# Side-chain swaps in a nanobody against a putative bacterial transcriptional regulator

The target was a putative transcriptional regulator from bacteria, possibly one domain of a larger protein.

Target sequence: MLDPQAFFEALADPIRRRILTMLLEHDELCVCDLHSALDAPQPKISRHLAVLRGAELVLARRDGVWMRYRLHPQLPAWALRILMHMKDGLGTETITPAPAPSVCAPCET

The site comprised two helical patches, L23–E25 and A77/L80/R81/M84, together with the H26–D27 loop, strand residues R70 and L71, and the H72–P76 loop.

Starting nanobody: QVQLVESGGALVQPGGSLRLSCAASGFTISGAVPRWYRQAPGKEREWVAGMQDLIGRTSYEDSVKGRFTISRDDARNTVYLQMNSLKPEDTAVYYCNVDDYRNYWGQGTQVTVSS

Folding the sequences together gives this model.
């Protein structure tokens, strides 16, 4: 089950908060999508995804040669509610660039 | 008193379909997070499908994606699992779970897929 301490520690980083906001808005994303939208290097994004995955906030799946990430499908209701309020508090108006769909580097880890 | 009652489990042939129901009483499923789990004999309970209606999303375990559909009817306060193209490996007791500040569980309904 989700550990509340790990959950709040994961939210302490602005890049991880931005990743989670994007995963609230988009069902699945690859590292390339996050790299484009967040203007951060792919190795940095991958390290943050590893932290989120270790905290059980996101789930990775292999889709052919792609590695795709989504919010963990078993997130408890209390965590989902916190993430939704976090997104609202961070502001939402700016036009977010559409993720670059199928041009992502395959099988990112 | 809070209750979740599953129904609709049956013996079906491979390729068949079933619809499971999970009727909730004592609380409203609107605003909650409904899920289905299953447990085959001698195995751990595994997540099958979930509704994250708070963010307008449904999710499925990879082996059931495209074959199973979770849904709900708020007027009937009921969660459903439509299971199509059933396979022998889908044989299990299916459990309804609803997360609303507390986790509520049903007693399970048996699904058997066999020739």

Numbering runs sequentially along each chain, not by an antibody scheme. All structures and binding effects here were predicted by computation, and none is an experimental finding. Each trial was compared with the parent sequence, the best design at that point. Swapped positions are always the binder's.

## I to V at position 55

Relative to the parent sequence, I to V at position 55 made a predicted equivalent binder. In CDR2, isoleucine packed against the target's L24 and M84, which valine, one carbon shorter, only grazed. That looser fit seemed tolerable here, and the parent kept isoleucine.

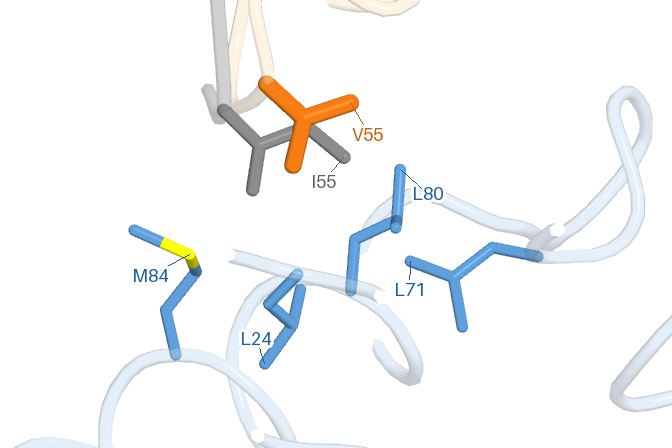
I to V at position 55, with the old side chain gray, the new one orange and target residues L24, L80 and M84 blue. In every panel, a dashed line is a polar contact in that particular model; the text follows the consensus of the predictions, so the two can differ.

## L to M at position 54, D to K at position 100

The variant with L to M at position 54 and D to K at position 100 gained predicted affinity. In CDR2, leucine had touched only the target's L80, whereas the longer, flexible methionine lay against A77, L80 and R81. In CDR3, lysine gave up aspartate's salt bridge to target R81 and made little contact. Binder Q52 gained a hydrogen bond to the target's P73 backbone, while binder Y37 lost one to Q74. Broader packing may have outweighed the losses, but neither swap was tested alone. Both were carried forward.

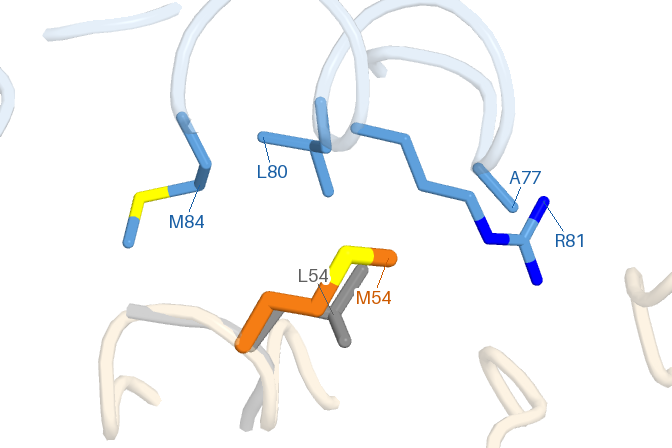
L to M at position 54, with target A77, L80, R81 and M84.

## R to D at position 57

R to D at position 57 was flagged for a possible loss of predicted affinity. This CDR2 arginine had hydrogen-bonded to the target's L23 and L24 backbone and packed against L24 and D27. Aspartate found a salt bridge with target R70, but it could not donate to backbone carbonyls and brought a negative charge near D27, probably a poor exchange.

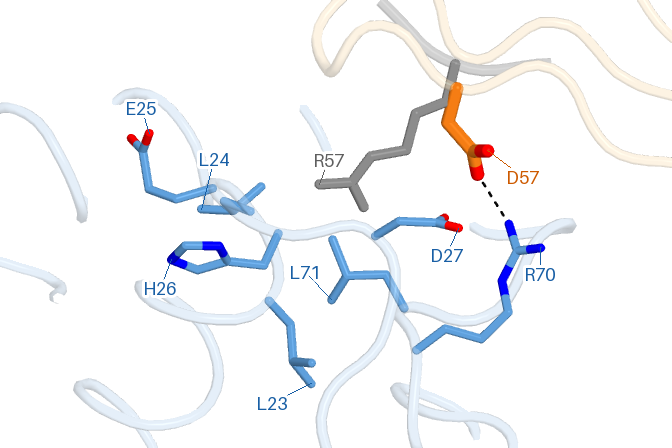
R to D at position 57, with target L23, L24, D27 and R70.

## D to N at position 99

Introducing D to N at position 99 was predicted to weaken binding. In CDR3, asparagine kept aspartate's hydrogen bond to the target's A77 backbone, but its packing shifted from A77 to P76. A carboxylate may suit the start of this helix better than a neutral amide, since backbone NH groups tend to be exposed there.

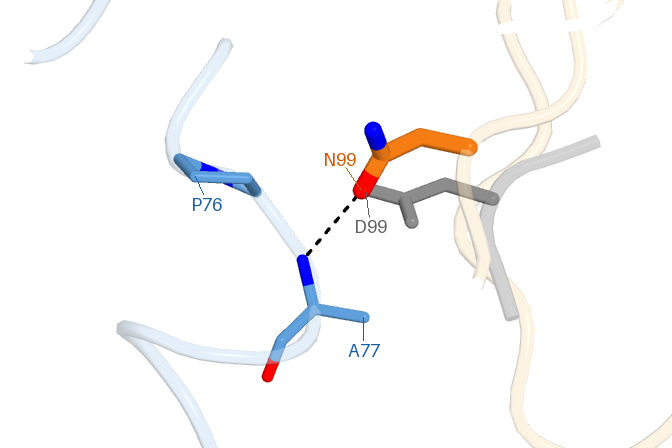
D to N at position 99, with target P76 and A77.

## R to S at position 57

For R to S at position 57, the prediction was weaker binding. Serine, presumably too short to reach the target's L23–D27 stretch, made no lasting contact. Binder Q52 also lost its hold on target P73, and new contacts from binder R35 and Y37 to Q74 apparently did not compensate.

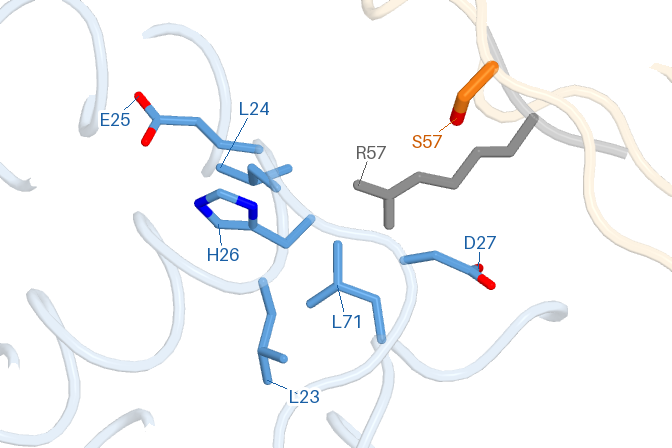
R to S at position 57, with target L23, L24 and D27.

## Q to T at position 52

Q to T at position 52 appeared to impair binding in the model. This CDR2 glutamine had hydrogen-bonded to the target's H72 and P73 backbone and packed against P73 and L80. Threonine kept only the L80 contact. Its short, branched side chain may have fitted poorly beside the loop.

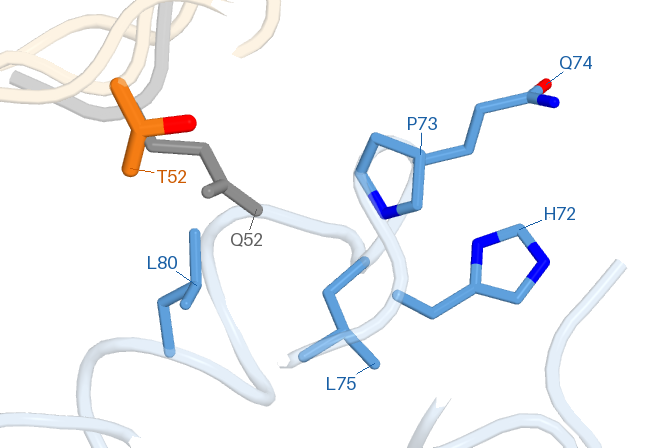
Q to T at position 52, with target H72, P73 and L80.

## V to I at position 33, Q to N at position 52

Together, V to I at position 33 and Q to N at position 52 made a binder predicted to match the parent sequence. In CDR1, isoleucine rested on target A77 as valine had. Asparagine lost both of glutamine's backbone hydrogen bonds and merely brushed target L80, while binder R35 and Y37 gained contacts with Q74. Glutamine's bonds therefore seemed dispensable in this setting, so their loss may not fully explain the threonine result. Neither swap was kept.

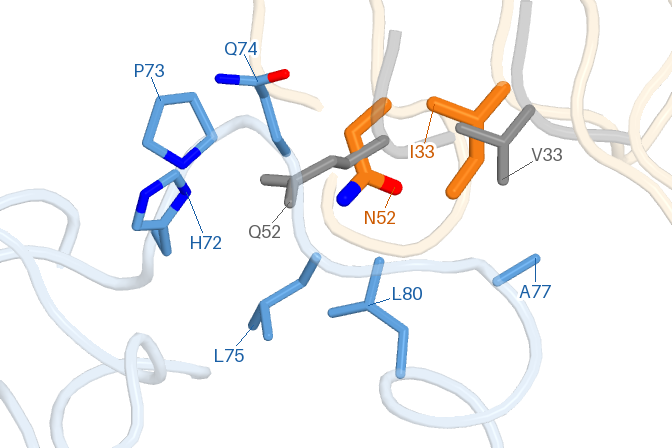
Q to N at position 52 and V to I at position 33, with target H72, P73, A77 and L80.

## D to E at position 99

The variant with D to E at position 99 lost predicted affinity. Glutamate kept the charge, the hydrogen bond and the packing at target A77, and added packing on P76. These contacts did not explain the loss. Taken with asparagine, the result suggested that both aspartate's length and its charge mattered.

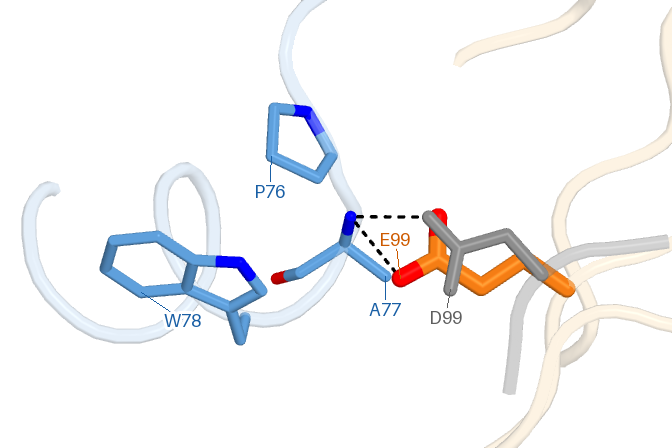
D to E at position 99, with target P76 and A77.

## I to V at position 55, D to E at position 99

Combining I to V at position 55 with D to E at position 99 signalled a large loss of predicted affinity. The parent's isoleucine had packed on target M84 and its aspartate had held A77, but the variant could not be docked with confidence, leaving no contacts to compare. Valine, tolerated in the starting design, may have cost more once position 99 was disturbed.

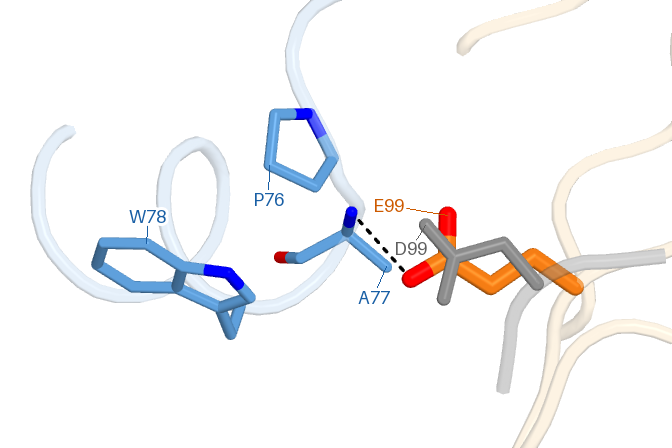
D to E at position 99, one of the paired swaps, with target P76, A77 and W78.

## R to L at position 57

With R to L at position 57, binding was expected to weaken. Leucine packed against target H26 but had no polar group to replace arginine's bonds to the L23 and L24 backbone. Binder Q52 also lost its bonds to target H72 and P73. Hydrophobic contact alone seemed insufficient here.

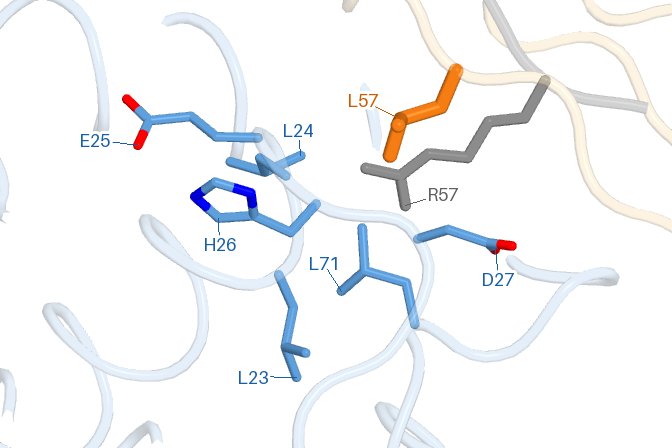
R to L at position 57, with target L23, L24, H26 and D27.

## G to W at position 31

G to W at position 31 came out worse in the prediction. This CDR1 residue hydrogen-bonded to target R81 through its own backbone both before and after the swap. The indole added bulk without a new contact, and the contacts offered no clear cause for the decline.

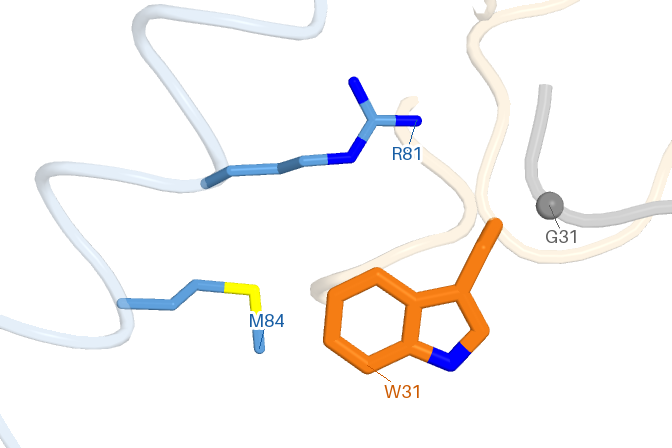
G to W at position 31, with target R81 and M84.

## R to K at position 57

R to K at position 57 appeared to leave predicted binding about the same. Lysine hydrogen-bonded to the backbone of target L23 and H26, in place of L23 and L24, though it lacked arginine's packing. A long, positively charged donor seemed to be what this stretch required. The parent kept arginine.

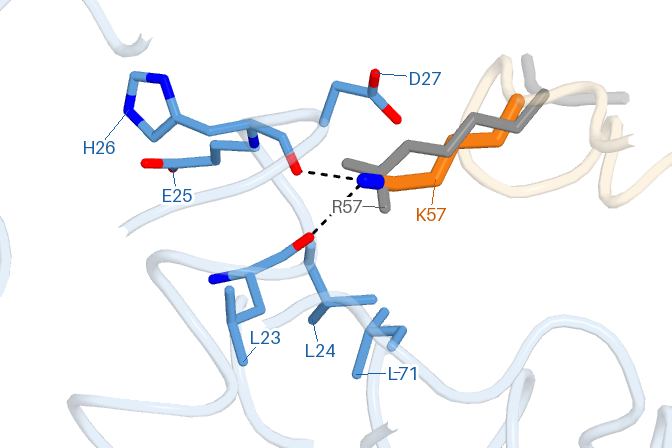
R to K at position 57, with target L23, L24, H26 and D27.

## Y to D at position 101

Relative to the parent sequence, Y to D at position 101 made a better predicted binder. Tyrosine had packed on target R81 in the starting design, but in this parent it made no persistent contact, and neither did aspartate. The contacts left the gain unexplained, although an indirect effect on CDR3 was possible. The swap was carried forward.

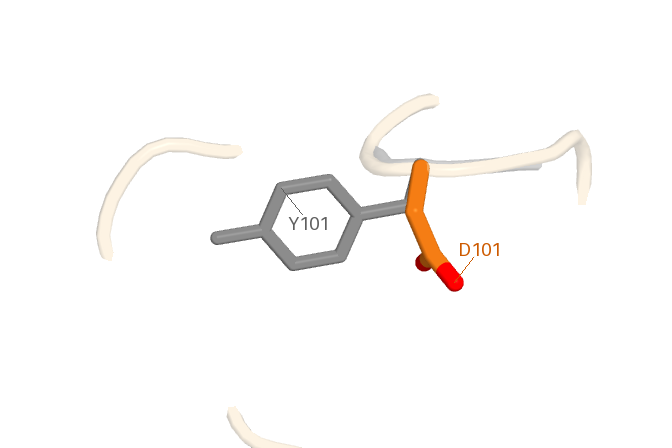
Y to D at position 101, with no target residue near enough to be drawn.

## V to I at position 33

The variant with only V to I at position 33 kept its predicted affinity. Both side chains packed against target A77, so the extra carbon seemed to fit without adding anything. Valine stayed.

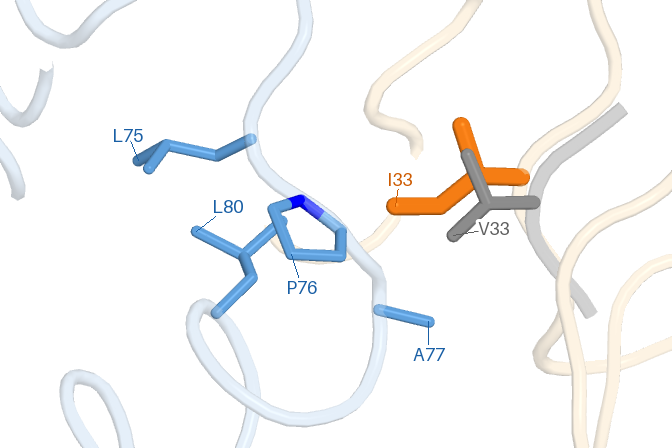
V to I at position 33, with target P76, A77 and L80.

## S to P at position 59

S to P at position 59 registered as a possible gain in predicted affinity. In CDR2, serine had only skimmed target R70 and P73, whereas proline packed against P73. Binder Y37 regained its hydrogen bond to target Q74, and binder I55 its packing on L24. The ring probably offered a better nonpolar surface and may have stiffened the backbone. Proline joined the parent sequence.

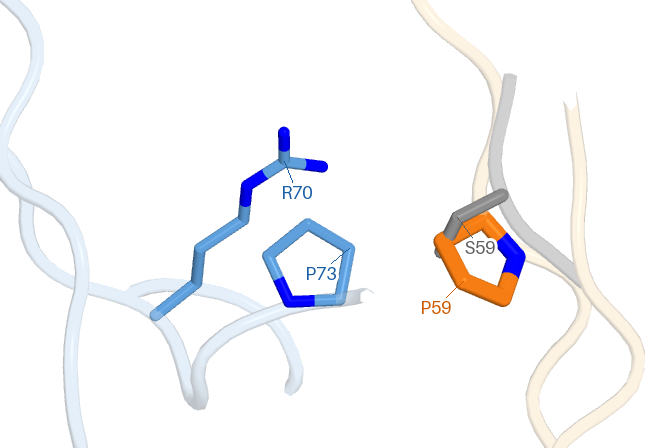
S to P at position 59, with target R70 and P73.

## R to K at position 57, D to T at position 99

Introducing R to K at position 57 with D to T at position 99 was predicted to weaken binding greatly. Lysine bonded to the target's L23, L24 and H26 backbone but lost the salt bridge that arginine made with D27 in this parent. Threonine lost both the hydrogen bond and the packing at target A77, touching P76 instead. Lysine's earlier tolerance made threonine the likelier cause, but that swap was not isolated.

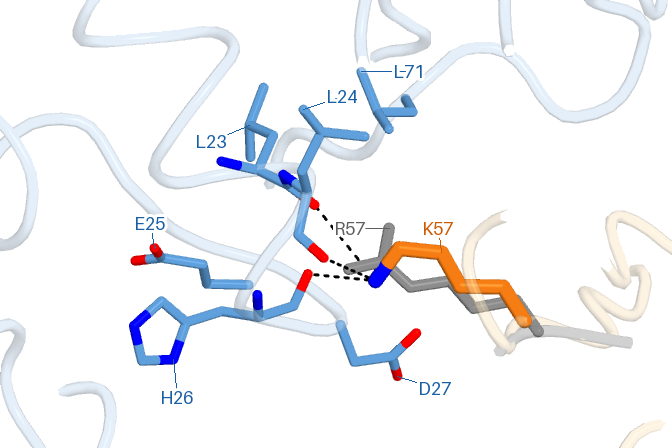
R to K at position 57, one of the paired swaps, with target L23, L24, H26 and D27.

## G to E at position 31

For G to E at position 31, the prediction was little or no difference. The backbone hydrogen bond to target R81 persisted, and glutamate formed no salt bridge. Unlike tryptophan, this flexible polar side chain seemed to be accommodated. Glycine stayed.

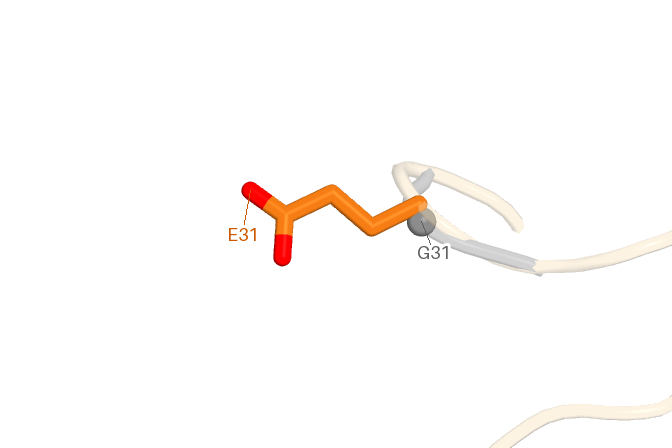
G to E at position 31, with no target residue close enough to be shown.

## R to Y at position 57

R to Y at position 57 appeared to impair predicted binding severely. Tyrosine hydrogen-bonded to target R70 but abandoned the L23 and L24 backbone and the D27 salt bridge. A rigid, neutral ring presumably could not follow the path of a flexible cation.

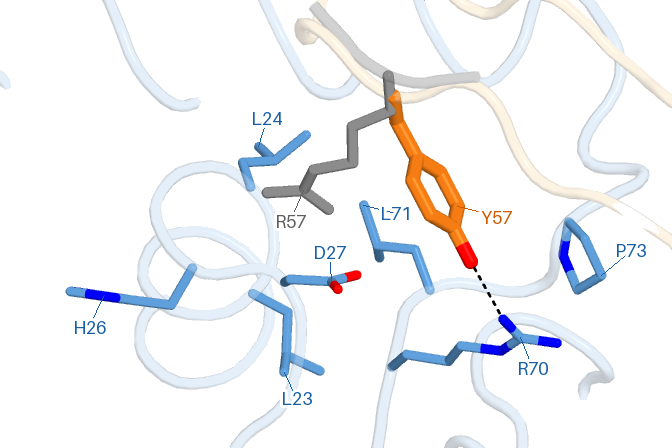
R to Y at position 57, with target L23, L24, D27 and R70.

## What the predictions favored

The best design carried L to M at position 54, S to P at position 59, D to K at position 100 and Y to D at position 101. It was predicted to bind far better than the starting nanobody, with moderate confidence in the modelled interface.

Final sequence: QVQLVESGGALVQPGGSLRLSCAASGFTISGAVPRWYRQAPGKEREWVAGMQDMIGRTPYEDSVKGRFTISRDDARNTVYLQMNSLKPEDTAVYYCNVDKDRNYWGQGTQVTVSS

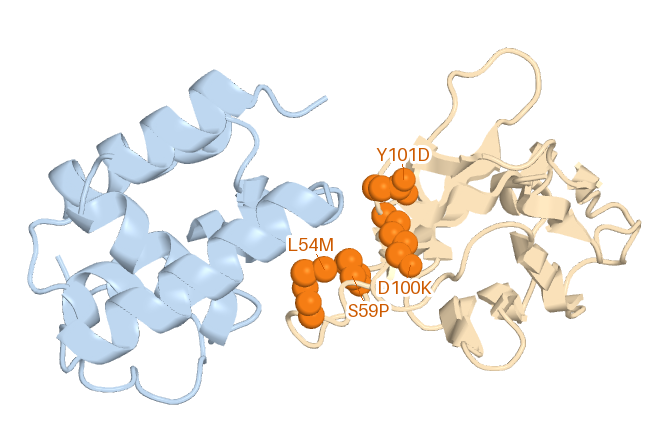
The final complex, with the target pale blue, the binder pale orange and side chains changed from the start as orange spheres.

The predictions favored two polar anchors on the binder: a long, positive donor at position 57, facing the target's L23–D27 stretch, and aspartate at 99, against the A77 backbone. They also favored nonpolar packing, with proline at 59 on target P73, valine or isoleucine at 33 on A77, and M54 and I55 across the L24/L80/R81/M84 surface, although methionine's benefit was never separated from that of K100. Binder Q52, supported by the unvaried R35, Y37 and W47, held the target's H72–L75 loop. Aspartate was preferred to tyrosine at 101 despite making no steady contact.

The swaps to avoid, by these predictions, were acidic or neutral residues at 57, threonine at 52, tryptophan at 31, and even conservative replacements at 99.